The target was a carboxypeptidase-like regulatory domain-containing protein from Parasphingorhabdus sp.

Target sequence: MNEPDLLIKGQVVGEDGHGIGQALVTVEGSVNFPEIAMITDDAGNFSVRLPLGDCTLQASAPDKRHGSLKICPRSGASFRIIVR

Starting nanobody, numbered sequentially along the chain: QVQLQESGGGLVQPGGSLRLSCAASGTGSLSKLMGWYRQAPGKERELVASIFSRGYTSYAESVEGRFTISRDNVKNTLYLQMNSLKPEDTAMYYCRDFLDDSWGQGTQVTVSS

The predicted pose of the binder on its target:
């Protein structure tokens, strides 16, 4: 691994802005990107260490809502994924 | 559409172990992203564990170190090995296919003295 990892924080929310707990957040990147999955807490929060570079976060809520967000991880960044 | 059927639940004493199975049938196989949820009476469903087709796993903090999710892609079967069971693990356990949004019917796990 030639690139440093960054701690990324985020929240999964519904269209009404409320956090969605117990959702699965996965990360998709290049073919060499590590398989990463996180579980949101009751308020929809998650954190994960990601390598530098573009990737896509995917969220799957227990009620079958889904959301996707392309990100470029940066120090101190936080992100919101809206599920619909 | 995959159909999911859980089995392996039952009554067990605290400290005991159970192994849950989730068999996939129909025209499909287990998708690349599978998981187990549980729901205790009066509570919302809780995501317990997930697994990718290549074997990478993720766990809720409440079960990490005690539960192990695994899959057998040849048998199209998802497993949950539950060790060091506690009364708070009592719940209906559901298998979920995250890509197909399929749920099983559930299998009851009861941990009681």
């Amino acid at each position: 691994m030639n690139e440093p990892d960054l701690l990324i924080k985020g929240q999964v929310v519904g269209e009404d802005g409320h956090g969605i707990g117990q959702a699965l957040v996965t990360v998709e990147g290049s073919v060499n990107f590590p398989e990463i999955a996180m579980i949101t807490d009751d308020a929809g929060n998650f954190s994960v260490r990601l390598p530098l570079g573009d990737c896509t976060l995917q969220a799957s809520a227990p009620d079958k809502r889904h959301g996707s967000l392309k990100i470029c991880p940066r120090s101190g960044a936080s992100f919101r994924i809206i599920v619909r | 559409q995959v159909q999911l059927q859980e089995s392996g639940g039952g009554l067990v004493q605290p400290g005991g172990s159970l192994r849950l199975s989730c068999a996939a049938s129909g025209t499909g196989s287990l998708s690349k992203l599978m998981g187990w949820y549980r729901q205790a009476p009066g509570k919302e469903r809780e995501l317990v564990a997930s697994i990718f087709s290549r074997g990478y796993t993720s766990y809720a903090e409440s079960v990490e170190g005690r539960f192990t999710i695994s899959r057998d892609n040849v048998k199209n079967t998802l497993y949950l090995q539950m060790n060091s069971l506690k009364p708070e693990d009592t719940a209906m356990y559901y298998c979920r296919d995250f890509l197909d949004d399929s749920w099983g019917q559930g299998t009851q796990v009861t941990v009681s003295s």

All structures and binding effects were computed by a model rather than measured.

The first mutant was R54N/R96F. The binder's Arg54, in CDR2, lay against target Glu35, and its Arg96, in CDR3, hydrogen-bonded to the backbone of target Ala61. The mutations were predicted to render the binder far less potent, and no reliable complex emerged. Phenylalanine has no side-chain donor to offer a backbone carbonyl, which may have mattered, but the two mutations could not be judged separately.

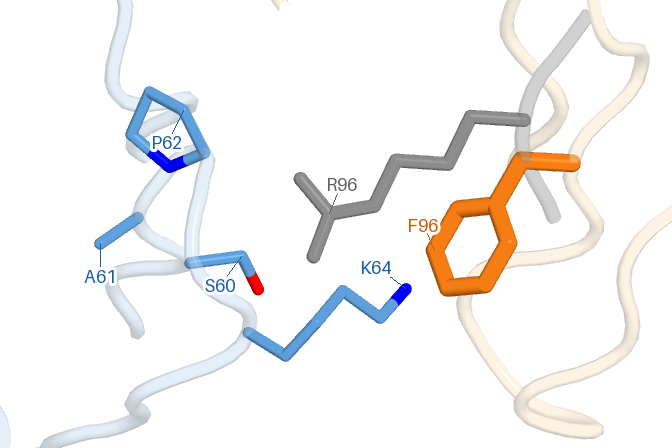
R96F near target Ser60, Ala61, Pro62 and Lys64, with the old side chain gray, the new one orange and the target's residues blue. Each close-up shows one of several predicted models, with close polar atoms joined by dashes; some don't hold up in repeat predictions, and the text doesn't count them.

F52Y/F98W enlarged two aromatic residues. Phe52 in CDR2 touched target Thr26, Glu35, Ile36 and Ala37, while Phe98 in CDR3 touched target Leu24 and Ser60. Per the model, binding moved sharply downward. The binder's placement became uncertain, perhaps because these surfaces had little room for an added hydroxyl or a larger ring system.

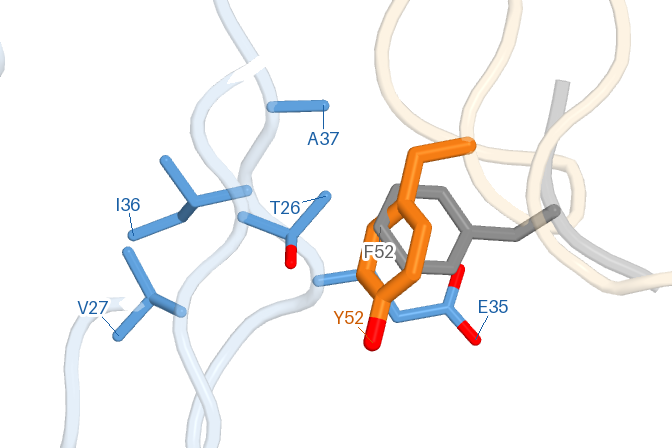
F52Y beside target Thr26, Glu35, Ile36 and Ala37.

L33V/R96L shortened Leu33 in CDR1, which rested on target Leu24 and Thr26, and replaced the arginine bonded to target Ala61. What this did was greatly reduce predicted binding, leaving no dependable structure. Valine may have fallen short of the target strand, and a leucine side chain could not supply arginine's hydrogen bond.

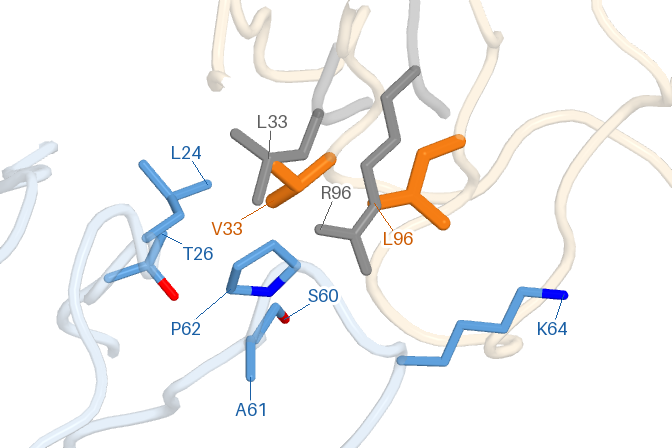
L33V/R96L with target Leu24, Thr26, Ala61 and Pro62.

R54Y/Y56F changed two CDR2 residues that touched target Glu35, with Tyr56 also reaching target Ile36. The pair rendered the binder much less potent in the prediction. With no trustworthy pose, there were no contacts to explain why, although both mutations made the loop less polar beside an acidic residue.

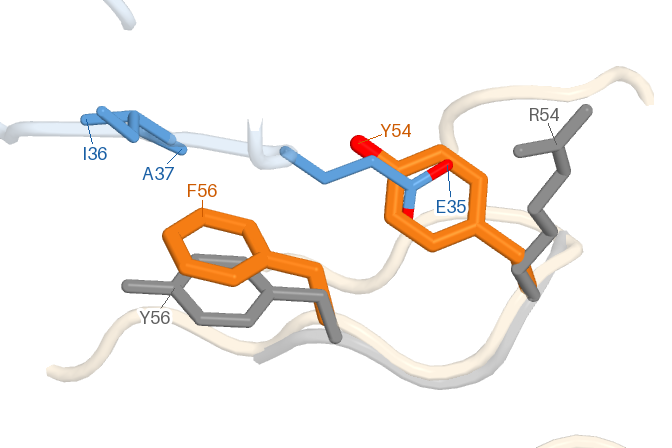
R54Y/Y56F laid onto the earlier design's pose, near target Glu35, Ile36 and Ala37.

F52K/Y56L removed both CDR2 rings that lay against target Glu35 and Ile36. Modelled binding fell far below that of the starting design, and the binder found no convincing placement. Lysine might seem a natural partner for glutamate, but position 52 also faced target Ile36 and Ala37, where burying a charge could have been costly.

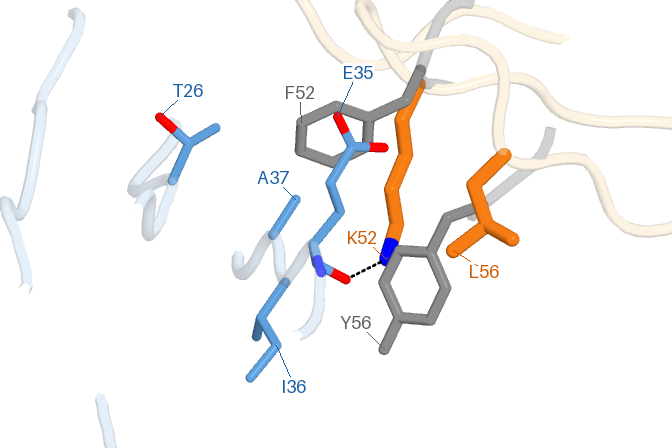
F52K/Y56L beside target Thr26, Glu35, Ile36 and Ala37.

Next came Y59N/D101Y. Tyr59 in CDR2 only grazed target Ile39. Asp101 in CDR3 lay against target Lys64 and His66, hydrogen-bonding to the histidine and, through its own backbone, to the lysine. The computed effect was a large loss of binding, with no clear bound arrangement. Exchanging a small acid for a bulky ring at this polar site was the likelier cause, though it was not tested alone.

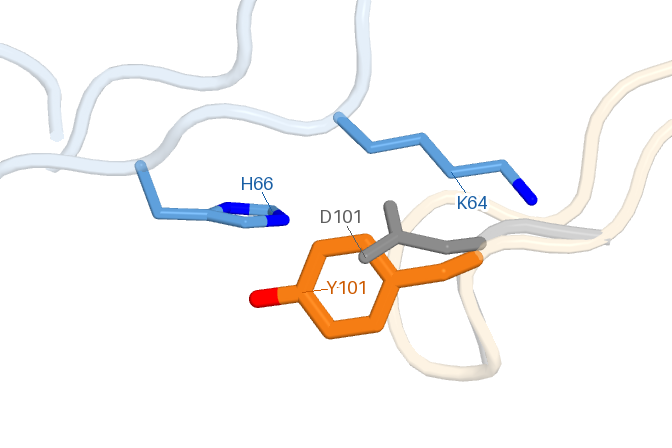
D101Y laid onto the earlier design's pose, beside target Lys64 and His66.

L33W/R54L replaced the leucine on target Leu24 and Thr26 and the arginine on target Glu35. This was predicted to make the binder far less potent, so the starting sequence remained the working design. The complex could not be modelled reliably, possibly because tryptophan was too large for the space that leucine had filled.

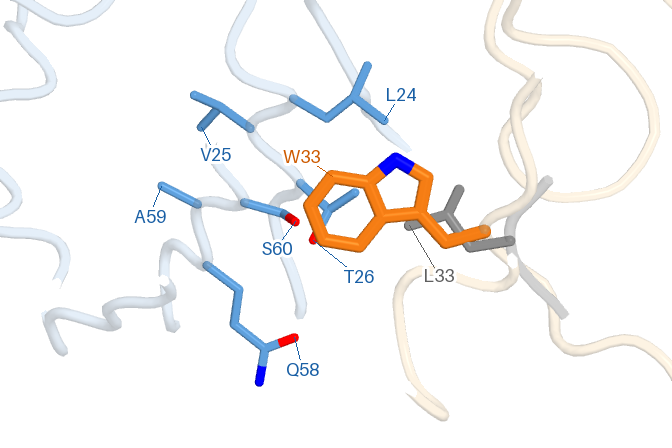
L33W near target Leu24, Thr26, Gln58 and Ser60.

S50A/Y56E altered two CDR2 positions: Ser50, which touched target Leu24, and Tyr56, which touched target Glu35 and Ile36. Per the model, binding moved strongly upward, and this mutant became the working design. Ala50 still met target Leu24, while Glu56 kept contact with target Glu35 but no longer reached Ile36. Removing a hydroxyl beside a leucine plausibly improved the nonpolar match. The contacts did not explain any benefit from placing glutamate beside glutamate, and neither mutation could take sole credit.

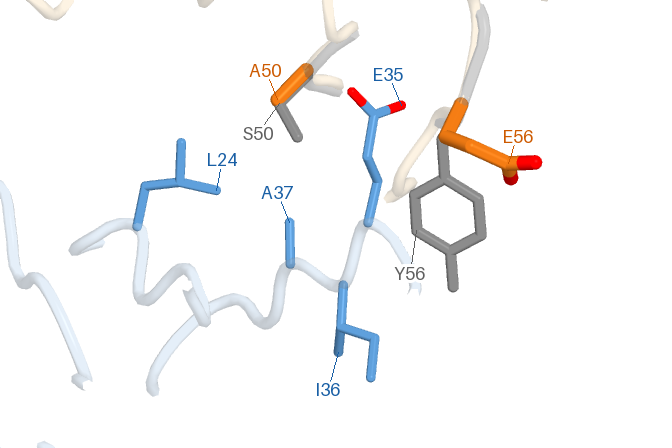
S50A/Y56E with target Leu24, Glu35, Ile36 and Ala37.

On that background, L33F/G55S changed the leucine against target Leu24 and Thr26 and a CDR2 glycine that brushed target Glu35. In essence, it cut predicted binding severely. No credible pose remained. The ring may have crowded the target strand, or serine may have hindered a loop shape that glycine allowed.

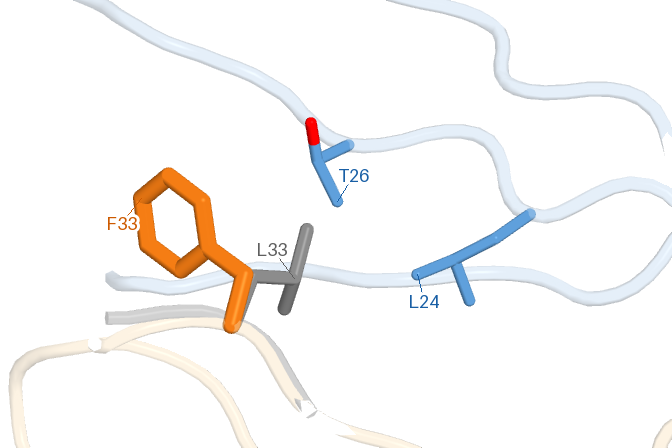
L33F laid onto the earlier design's pose, beside target Leu24 and Thr26.

F52M/Y59I replaced Phe52, which contacted target Thr26, Glu35, Ile36 and Ala37, and Tyr59, which skimmed target Ile39. The mutations rendered the binder more potent in the model, and both joined the working design. Met52 and Ile59 kept their predecessors' contacts, and the gains appeared nearby. The binder's Ser53 now hydrogen-bonded to target Glu35 through both backbone and side chain, and its Arg54 bonded to the backbone of target Phe33. A flexible methionine may have let CDR2 settle more favorably, though Ile59 could also have contributed.

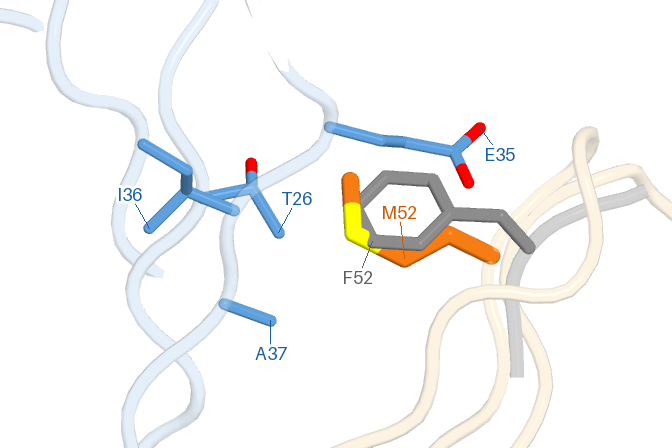
F52M among target Thr26, Glu35, Ile36 and Ala37.

S58A/F98G trimmed two side chains. Ser58 in CDR2 touched target Ala37 and hydrogen-bonded to its backbone, while Phe98 sat on target Leu24 and Ser60. Relative to the working design, computed binding dropped steeply. Ala58 touched target Ala37, Met38 and Ile39 without that bond, and Gly98 merely grazed target His66. The framework's Tyr37 and Leu47 also lost their hydrogen bonds to target Gln22, although the binder gained contacts with target Ile36 and Lys64. Removing the ring may have left a gap that shifted the wider interface.

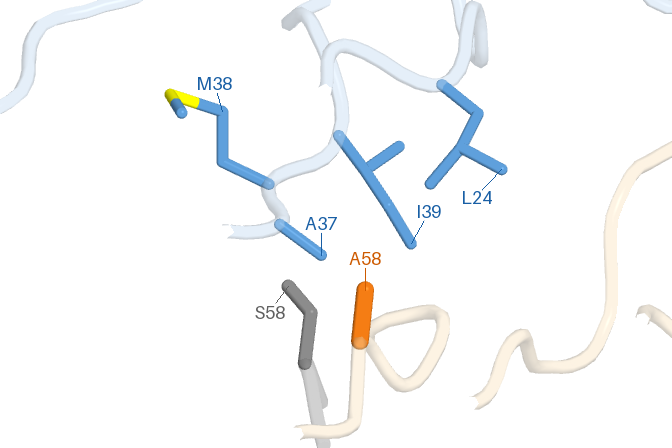
S58A near target Leu24, Ala37, Met38 and Ile39.

S53G/S58T exchanged two CDR2 serines, one hydrogen-bonded to target Glu35 and the other to the backbone of target Ala37. What it did was boost predicted binding, and both mutations were carried forward. Gly53 kept only the backbone bond to target Glu35. Thr58 gave up its hydrogen bond but lay against target Ile39 as well as Ala37, and the binder's Met52 lost touch with target Thr26. Better nonpolar packing or a more pliable loop may have outweighed the lost bonds.

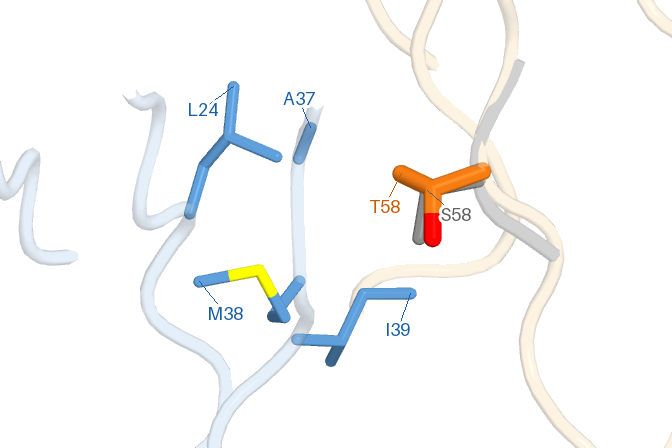
S58T near target Leu24, Ala37, Met38 and Ile39.

R54K/T58N followed. By now Arg54 lay against target Glu35, forming a salt bridge and a backbone hydrogen bond with it, and also bonded to the backbone of target Phe33. Thr58 rested on target Ala37 and Ile39. The pair was predicted to leave the binder much less potent. Lys54 lost the salt bridge and the Phe33 bond, and the binder's Gly55 lost a backbone bond to target Glu35. Asn58 restored the hydrogen bond to target Ala37 but no longer nestled against it. Poorer packing at position 58 or a disturbed loop backbone could have been responsible.

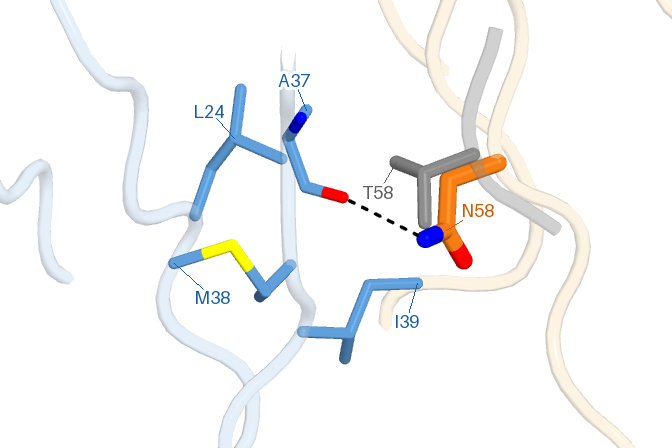
T58N near target Leu24, Ala37, Met38 and Ile39.

L33Y/R54Y put tyrosines in place of the leucine on target Leu24 and Thr26 and the arginine engaging target Phe33 and Glu35. Per the model, binding moved far downward, and the bound geometry was uncertain. Every aromatic residue tried at binder position 33 had fared this way, suggesting limited space, although each came with a second mutation.

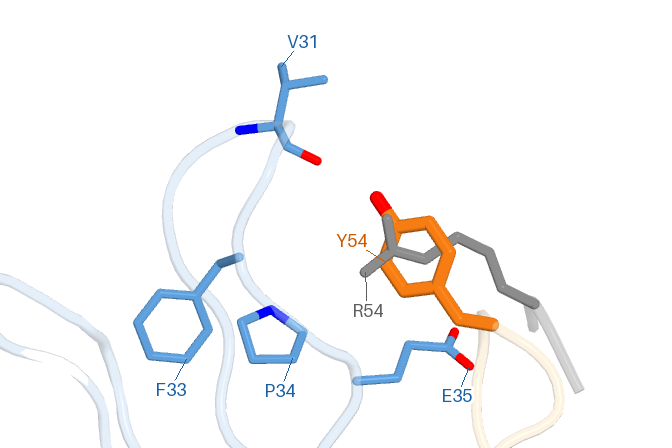
R54Y laid onto the earlier design's pose, near target Val31, Phe33, Pro34 and Glu35.

L33H/R96K changed the same leucine on target Leu24 and Thr26, along with the arginine bonded to the backbone of target Ala61. Its effect was to reduce expected binding greatly, and the model settled on no reliable complex. Histidine may have been too polar for target Leu24, while lysine kept arginine's charge but perhaps lacked its reach and bonding geometry.

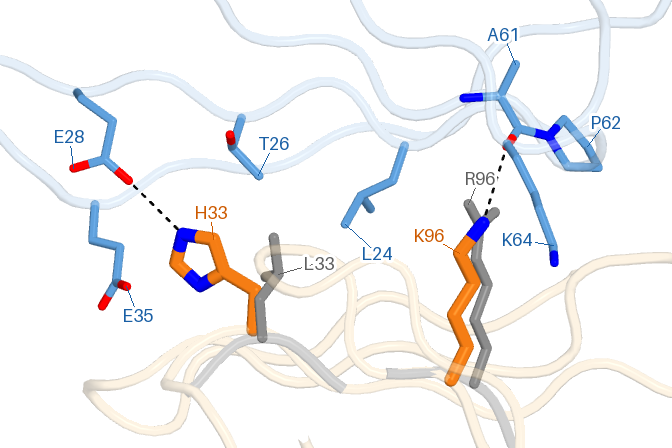
L33H/R96K with target Leu24, Thr26, Ala61 and Pro62.

R54G/G55D removed the arginine side chain that engaged target Phe33 and Glu35, and put an acid in place of Gly55, whose backbone bonded to that glutamate. The mutations rendered the binder about as potent as before in the prediction, and the working design was kept. Gly54 retained the backbone bond to target Glu35, while Asp55 made only faint contact with it. The salt bridge thus appeared dispensable in this setting, a caution against blaming earlier losses on the removal of Arg54 alone.

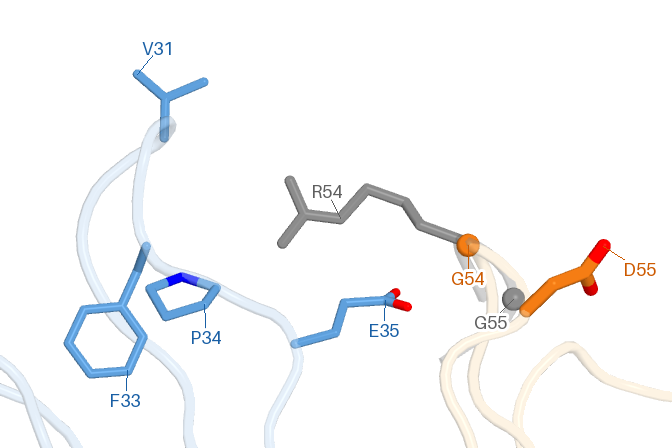
R54G/G55D near target Val31, Phe33, Pro34 and Glu35.

The best design overall carried S50A/F52M/S53G/Y56E/S58T/Y59I. It was predicted to bind far better than the starting nanobody, and its interface was modelled with confidence.

Final sequence: QVQLQESGGGLVQPGGSLRLSCAASGTGSLSKLMGWYRQAPGKERELVAAIMGRGETTIAESVEGRFTISRDNVKNTLYLQMNSLKPEDTAMYYCRDFLDDSWGQGTQVTVSS

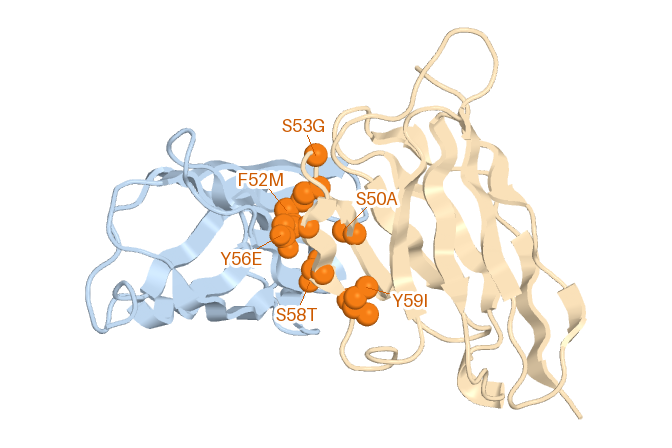
The whole final complex, with the target pale blue, the binder pale orange and the side chains that differ from the start as orange spheres.

Taken together, the predictions favored a closely fitted nonpolar cluster around target Leu24, formed by the binder's Leu33, Leu47, Ala50 and Phe98. Hydrogen bonds flanked it, from binder Tyr37 and Leu47 to target Gln22, from binder Arg96 to the backbone of target Ala61, and from binder Asp101 to target Lys64 and His66. The framework's Tyr37, Arg45 and Trp103 lay against target Pro62.

Along target residues Glu35 to Ile39, the predictions favored a CDR2 with flexible, nonpolar methionine at 52, glycine at 53, glutamate at 56 and compact threonine at 58, with isoleucine at 59 on the fringe. Binder residues 53 to 56 held target Glu35 through their backbones, so loop shape probably counted for more than a positive charge at 54.

The predictions disfavored mutants that put a ring or a shorter side chain at binder position 33, placed lysine or tyrosine at 52 or asparagine at 58, enlarged or removed the ring at 98, or replaced Arg96 or Asp101. Because all mutations came in pairs, these preferences were best supported for the combinations tried.